The binder, a nanobody, covers one face of its target. At the centre runs a helix whose exposed side mixes greasy residues with positively charged ones. A neighbouring loop adds polar and negatively charged groups, and parts of two further helices close off the edge. A good partner for this surface has to satisfy both oil and charge. The target is the coenzyme PQQ synthesis protein D (PqqD) from Pseudonocardiaceae, a small protein that takes part in making the redox cofactor PQQ. All structures and outcomes here are computed, not measured.

Target sequence: MSTEQATRIAVGPIRAVNENEYVATVDGGEHRVLLPHWLLAKLVAREYCQDELDGPRAVEAAVRALVEVHPGRPLPDVIEVDRLVRAEHDYLDHLASRLCRH

Starting nanobody sequence: QVQLQESGGGLEQAGDSLRLSCAASGLTSNIVLAGWFRQAPGKEREFVAYINVSSGRTYYTNSVKGRFTISRDNAKNTVYLQMNSLKPEDTAVYYCARESTYYRSGSFPGFDYWGQGTQVTVSS

The two are predicted to dock like this:
Amino acid sequence: MSTEQATRIAVGPIRAVNENEYVATVDGGEHRVLLPHWLLAKLVAREYCQDELDGPRAVEAAVRALVEVHPGRPLPDVIEVDRLVRAEHDYLDHLASRLCRH
Amino acid sequence: QVQLQESGGGLEQAGDSLRLSCAASGLTSNIVLAGWFRQAPGKEREFVAYINVSSGRTYYTNSVKGRFTISRDNAKNTVYLQMNSLKPEDTAVYYCARESTYYRSGSFPGFDYWGQGTQVTVSS
Repeated sequence: MSTEQATRIAVGPIRAVNENEYVATVDGGEHRVLLPHWLLAKLVAREYCQDELDGPRAVEAAVRALVEVHPGRPLPDVIEVDRLVRAEHDYLDHLASRLCRH
Repeated sequence: QVQLQESGGGLEQAGDSLRLSCAASGLTSNIVLAGWFRQAPGKEREFVAYINVSSGRTYYTNSVKGRFTISRDNAKNTVYLQMNSLKPEDTAVYYCARESTYYRSGSFPGFDYWGQGTQVTVSS
């Protein structure tokens, strides 16, 4: 159910503001995504992913994971991935699954 | 329980090299990720490098790419940070850290084990 909704949203284009911050278009609206480089590197390293660090791909995964854990809620204007990983128990599992297991 | 001991810090000139070591002792099975962090006065602790000790894959913060190399010696349970082309902005206390494989752990994104730190000072 929530996975189906997360798959249906249109994510993109995504552009980097700097190595720790992105702007993602989601269903026509712009959202700031705060994804620190240290967190991206750790997620990739801990999950044994062989892929090069890919900020835009990780941002898409972060957005879709948020839709999965909070279905039916509007996406916030600012998506703080560090805070979500710390505060939302299920969010890390969903994010990691989309980053490394596709 | 794992204990980490850093060594190799010191005073260097800009352009010089320095090698830090981090020896681990205790029960170290399931230790997958090792890293180096640093903290300069008045700044937050920042990520420097990670190594997956099983695969040997390495990851670096952008400011040290091409100058620093993290490596491992699994037989000695030791991780190294080779720091080349040192700059005054590399001045910091350097900490090693290790994490077991707690994919769904409540301790993410932190590390489970930390050393006491070693001072690196680079003068111009």

Residues are numbered sequentially along each chain. On the target, the central helix supplies W38, L39, A41, K42, V44, A45 and R46, the loop after it Y48 to L53, and the other helices V85, R86 and L92. In the starting binder, L33 in CDR1, Y50 and N52 in CDR2, and E99 and F108 in CDR3 all touch the central helix. Each candidate below is compared with the incumbent, the best design so far by prediction.

The first candidate is Y50F/S100A. In CDR2, the side chain of Y50 hydrogen-bonds to the backbone of target W38 and packs against A41 and K42. In CDR3, S100 has no steady target contact. What happens when both lose a hydroxyl?

Result: The pair is predicted to be neutral, and the incumbent stays. F50 lies against W38, A41 and K42, while A100 still makes no steady contact. The retained aromatic packing may offset the lost hydrogen bond.

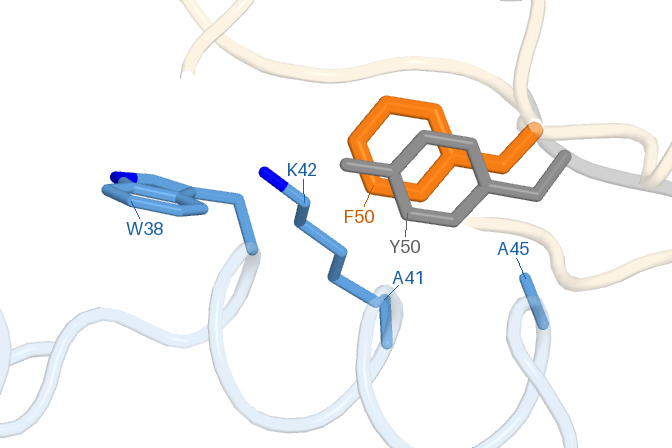
Y50F, with the old side chain in gray, the new one in orange and target residues W38, A41, K42 and A45 in blue. Each close-up shows one of several predicted models, with close polar atoms joined by dashes; the description keeps to bonds found in a majority of the models.

Next comes V32P/F108L. V32, in CDR1, has no steady target contact. F108, in CDR3, packs on L39, K42, R46, V85 and L92. Can a smaller, non-aromatic side chain do the work of F108?

Result: The change is predicted to be tolerated, neither gaining nor losing, so the incumbent is unchanged. P32 grazes R46. L108 rests on K42, Y48, V85 and L92, and its backbone bonds to that of V85. Leucine is still greasy, which probably lets it keep much of the packing.

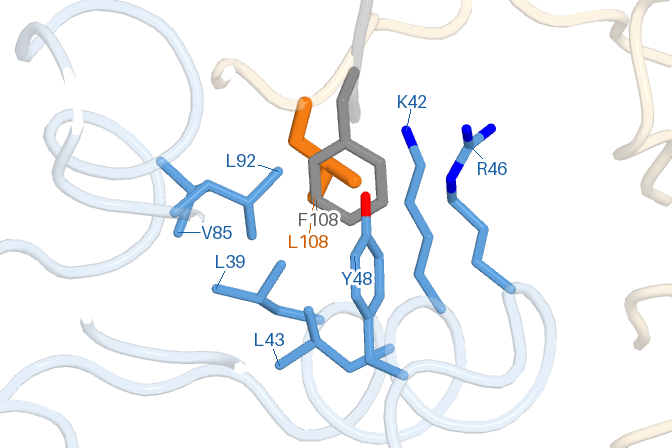
F108L beside target residues L39, K42, L43, R46, Y48, V85 and L92.

Y50W/N52W puts two tryptophans into CDR2. Y50 bonds to the backbone of W38 and packs on A41 and K42; the side chain of N52 bonds to the backbone of A45. Does the extra aromatic surface pay for those polar contacts?

Result: This candidate is predicted to weaken binding, and the incumbent holds. The model places neither tryptophan firmly enough to name its contacts. Two much larger side chains may simply be too bulky here, though the pair cannot show which matters more.

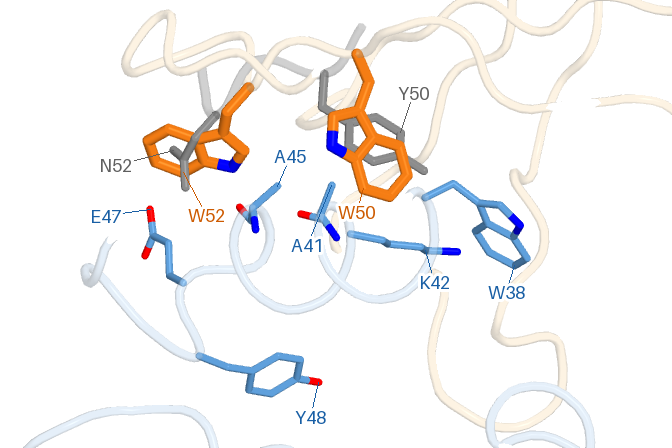
Y50W and N52W near target residues W38, A41, K42, A45, E47 and Y48.

In N52F/G110S, the CDR2 asparagine that bonds to the backbone of A45 becomes phenylalanine. G110, in CDR3, makes a hydrogen bond from its own backbone to K42 and gains a small polar side chain. How does the pair fare?

Result: Binding is predicted to be weaker, so neither substitution is kept. Neither new residue has a reliably modelled position. Phenylalanine cannot replace the polar bond of N52, a likely part of the cost, but G110S may contribute too.

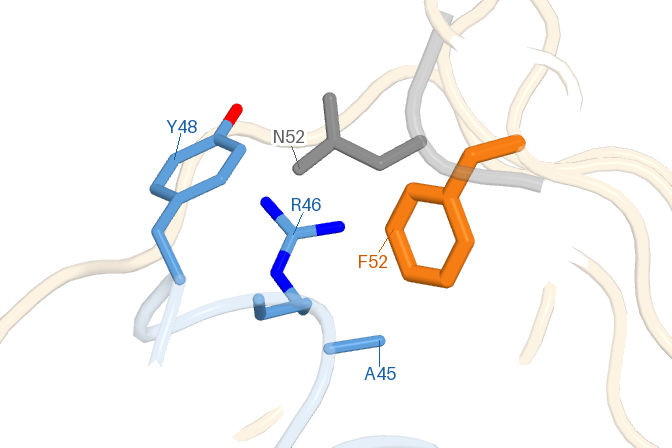
N52F, with target residues A45, R46 and Y48.

T101S/F108Y makes two modest changes in CDR3. T101 only brushes R46, whereas F108 packs on L39, K42, R46, V85 and L92. Will a hydroxyl on that aromatic ring matter?

Result: Hardly at all: the candidate is predicted to be neutral, and the incumbent remains. The contacts of S101 and Y108 are too uncertain to describe. Tyrosine keeps the aromatic ring, which may be why the swap is tolerated.

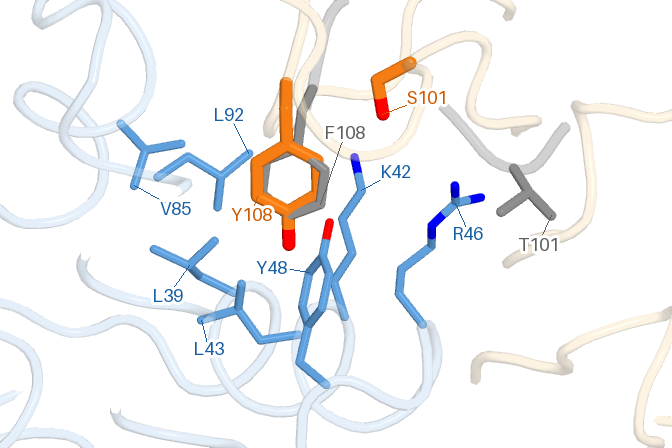
T101S and F108Y near target residues L39, K42, L43, R46, Y48, V85 and L92.

V32T/E99D pairs a CDR1 residue without steady target contact with a CDR3 residue that matters more. E99 forms salt bridges with K42 and R46 and packs on R46. What follows when the acid is shortened and V32 becomes polar?

Result: The pair is predicted to be beneficial and becomes the incumbent, so T32 and D99 carry forward. D99 keeps both salt bridges, and T32 grazes R46. Elsewhere, F47 gains packing on H37, P109 gains packing on L39, and the side chain of Y59 bonds to the backbone of Q50. The retained negative charge suits two positive partners, but the contacts do not show which substitution brings the gain.

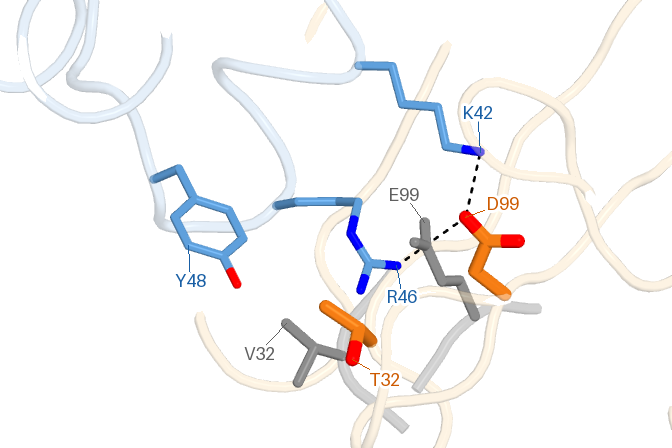
V32T and E99D with target residues K42, R46 and Y48.

D99G/Y103H follows, again in CDR3. D99 holds its salt bridges with K42 and R46, and Y103 lightly touches R46. Can the loop do without the acid?

Result: This candidate is predicted to be highly damaging, and the incumbent keeps D99 and Y103. No dependable contacts can be assigned to G99 or H103. Glycine has no charge to offer K42 and R46, a likely reason for much of the loss, although Y103H is not tested separately.

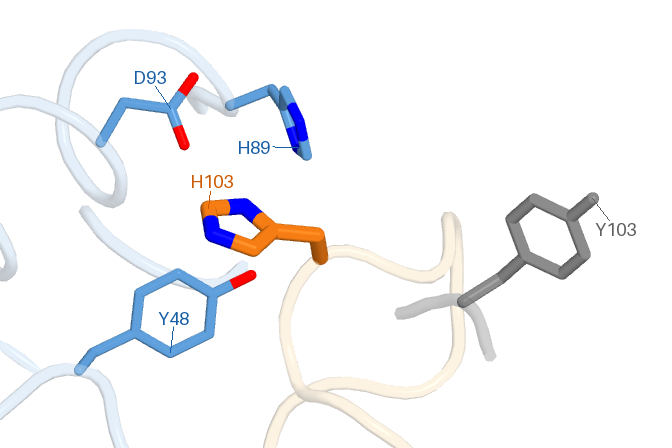
Y103H, laid onto the earlier design's pose, with target residues Y48, H89 and D93.

F111D is a single substitution in CDR3. F111 packs on K42. What happens when a greasy ring gives way to a small, negatively charged side chain?

Result: It is predicted to strengthen binding, and D111 joins the incumbent. D111 itself has no steady target contact. Around it, F37 packs on W38, T61 bonds to H37 and D99 packs on K42; in exchange, Y50 loses its bond to W38, R104 its salt bridge with D93, and P109 its packing on L39. A negative charge may suit this positively charged neighbourhood, but direct contacts do not explain the gain.

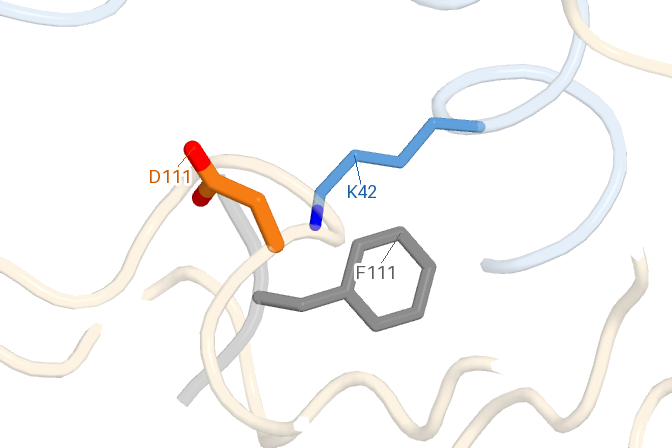
F111D near target residue K42.

Y50G/D99P strips down one residue in each of two loops. Y50 packs on A41, K42 and A45. D99 packs on K42 and forms salt bridges with K42 and R46. How much do these two side chains hold together?

Result: A great deal, it seems: binding is predicted to weaken severely, and the incumbent stands. G50 merely grazes W38, P99 packs on W38 and K42, and the whole pose shifts. L33 and T32 lose their packing on R46, and F47 loses A41, while R57, Y59 and T61 find new contacts. Losing both an aromatic side chain and a charge is a plausible cause.

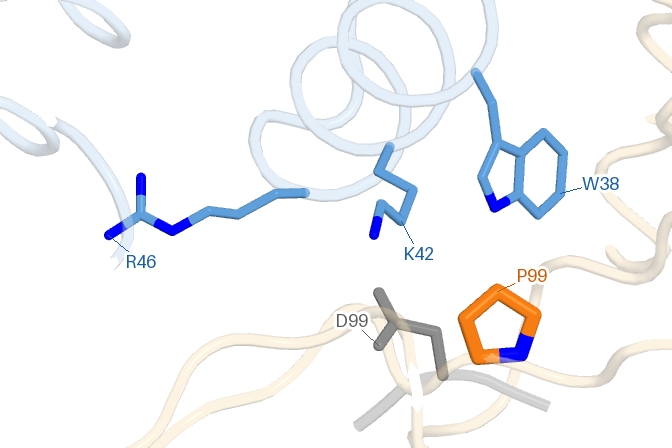
D99P with target residues W38, K42 and R46.

N52Y/Y102N trades sizes between CDR2 and CDR3. N52 bonds to the backbone of A45, and Y102 only skims R46. Does a larger CDR2 residue earn its place?

Result: The candidate is predicted to be strongly deleterious, so N52 and Y102 stay. Y52 packs on V44 and A45, and the backbone of N102 bonds to R46, but the pose shifts. T32 loses R46, Y50 loses A45 and S55 loses Y48, despite new bonds from R57, T61 and N62. Tyrosine's bulk may be hard to fit where asparagine sits.

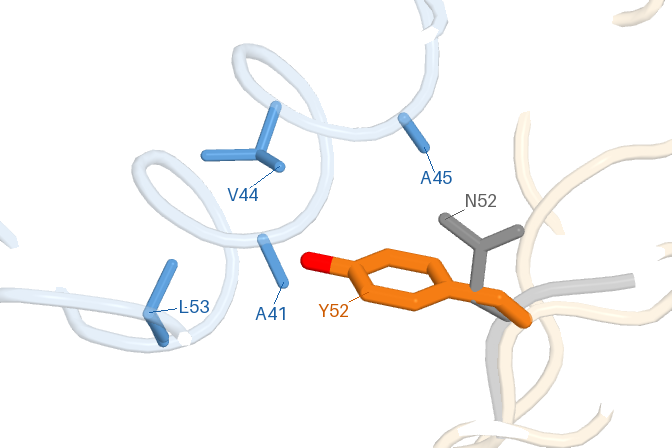
N52Y, with the old binder laid onto the new pose, and target residues A41, V44, A45 and L53.

T32W/S100Y brings two large aromatics towards R46. T32 packs on that arginine, and S100 reaches it with a backbone hydrogen bond. Is a bigger contact surface better?

Result: Not by this prediction, which has the candidate weakening binding; the incumbent is retained. W32 and Y100 both lack steady target contact, and D99 loses its salt bridge with R46. Bulk may crowd the space around the arginine, though the two effects cannot be separated.

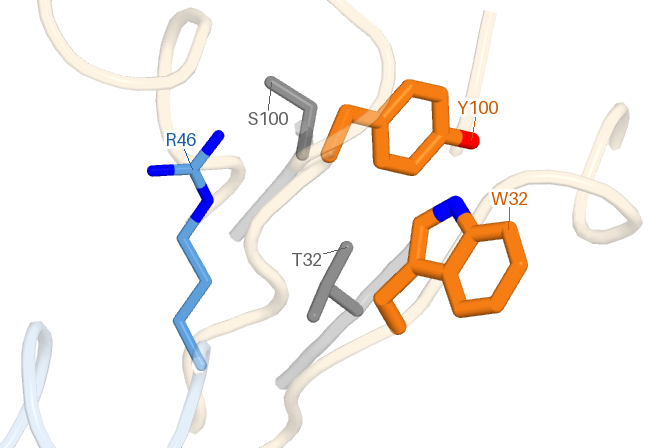
T32W and S100Y near target residue R46.

R57S/S100P changes CDR2 and CDR3 together. R57 forms a salt bridge with D51, and S100 makes its backbone hydrogen bond to R46. What is the balance when the arginine's charge goes and a proline enters?

Result: The pair is predicted to be advantageous, and S57 and P100 enter the incumbent. S57 just touches Y48, while P100 keeps the backbone bond to R46. A lost salt bridge and an otherwise unchanged bond do not explain the improvement, nor is it clear which substitution is responsible.

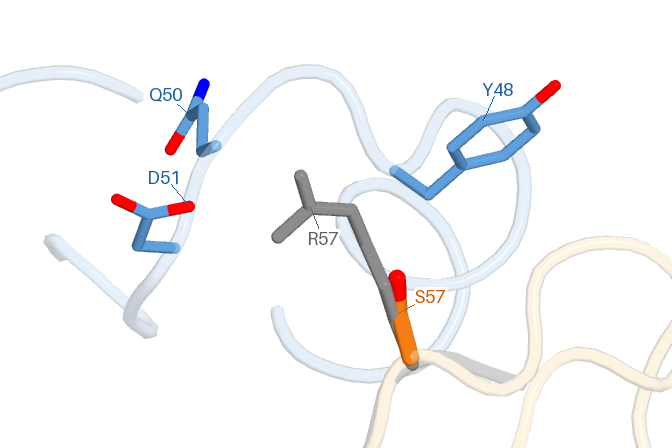
R57S with target residues Y48, Q50 and D51.

T101I/F108L returns to the greasy end of CDR3. T101 makes a backbone hydrogen bond to R46, and F108 packs on L39, K42, V85 and L92. Does leucine serve at 108 in this background?

Result: Here the change is predicted to be deleterious, and the incumbent is kept. I101 has no steady target contact, and L108 reaches only V85 and R86. The smaller, non-aromatic side chain covers less of the target, but the lost bond at 101 may also count.

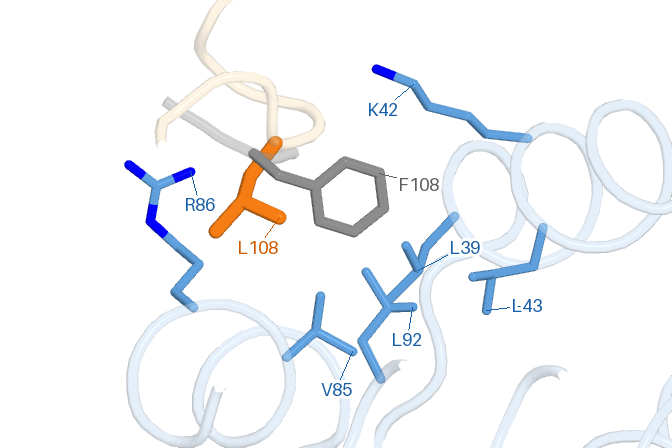
F108L with target residues L39, K42, L43, V85, R86 and L92.

In S55T/Y103W, a CDR2 serine that packs on Y48 gains a methyl group, and a CDR3 tyrosine that both packs on R46 and hydrogen-bonds to it becomes tryptophan. Can the larger ring compensate?

Result: Binding is predicted to weaken, leaving the incumbent in place. T55 still packs on Y48, and W103 packs on R46 and L92 but no longer bonds to R46. P109 gains a backbone bond to K42, while N52 loses Y48 and F108 loses L39. The missing polar contact of Y103 may contribute.

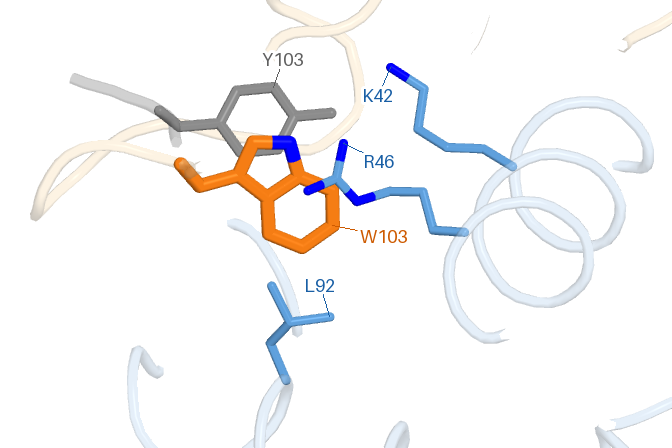
Y103W near target residues K42, R46 and L92.

Y50F now stands alone. In this incumbent, Y50 packs on A41, K42 and A45 without a recorded hydrogen bond to the target. Does removing its hydroxyl change anything?

Result: Yes, and by a wide margin: the substitution is predicted to be very damaging, so Y50 stays. F50 packs on the same three residues. The only listed loss is the bond between T61 and H37, so the contacts leave the size of the drop largely unexplained.

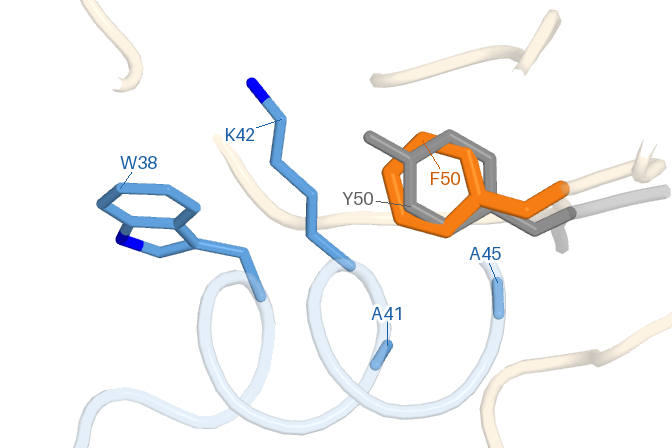
Y50F with target residues W38, A41, K42 and A45.

L33N/G110S makes two positions more polar. L33, in CDR1, packs on K42, A45 and R46; G110, in CDR3, lightly touches R86. Can asparagine stand in for leucine against the helix?

Result: The candidate is predicted to weaken binding greatly, and the incumbent is unchanged. N33 only grazes A45 and R46, while S110 packs on R86. N52 gains a bond to Y48, but T32 loses R46, Y50 loses A41 and T61 loses H37. A polar side chain probably suits this greasy contact poorly, though G110S may share the blame.

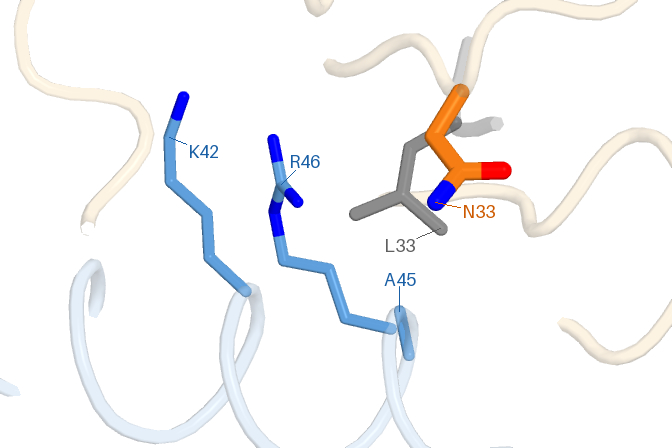
L33N with target residues K42, A45 and R46.

The overall best is therefore the start with V32T, E99D, F111D, R57S and S100P. It is predicted to bind far more strongly than the start, through a confidently modelled interface.

Final nanobody sequence: QVQLQESGGGLEQAGDSLRLSCAASGLTSNITLAGWFRQAPGKEREFVAYINVSSGSTYYTNSVKGRFTISRDNAKNTVYLQMNSLKPEDTAVYYCARDPTYYRSGSFPGDDYWGQGTQVTVSS

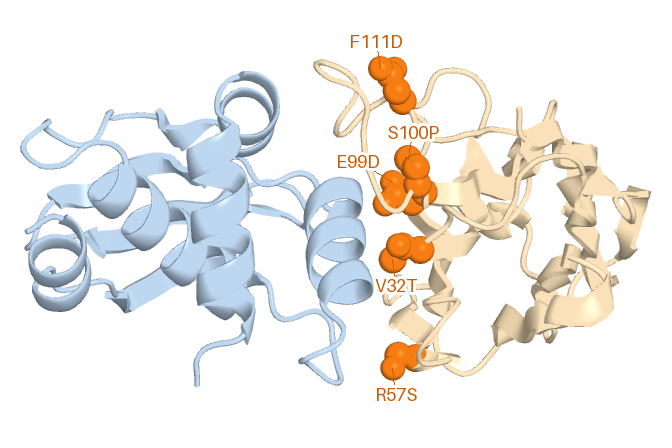
The whole final complex, with the target in pale blue, the binder in pale orange and the side chains that differ from the start as orange spheres.

What does this target want from a binder? The predictions favor an acid at 99, where aspartate pairs with K42 and R46; both candidates that remove the charge fare far worse, each alongside another change. They also favor aspartate at 111, the one gain seen from a single substitution.

Against the helix, they favor greasy L33 and aromatic Y50. Phenylalanine at 50 is tolerated in the start, together with S100A, but alone is very damaging later, so background matters. At 52, a small polar asparagine is preferred: every aromatic replacement is predicted to do worse, always with a partner change. A large greasy residue suits 108, facing L39, K42, V85 and L92; leucine there is neutral in one pairing and harmful in another. Y103 is best kept for R46, although both of its replacements come in pairs.

Threonine at 32, serine at 57 and proline at 100 belong to the best design, but their separate contributions are unknown. What the predictions advise against is bulk at 52, lost charge at 99 and, more tentatively, a polar residue at 33 or large aromatics at 32 and 100.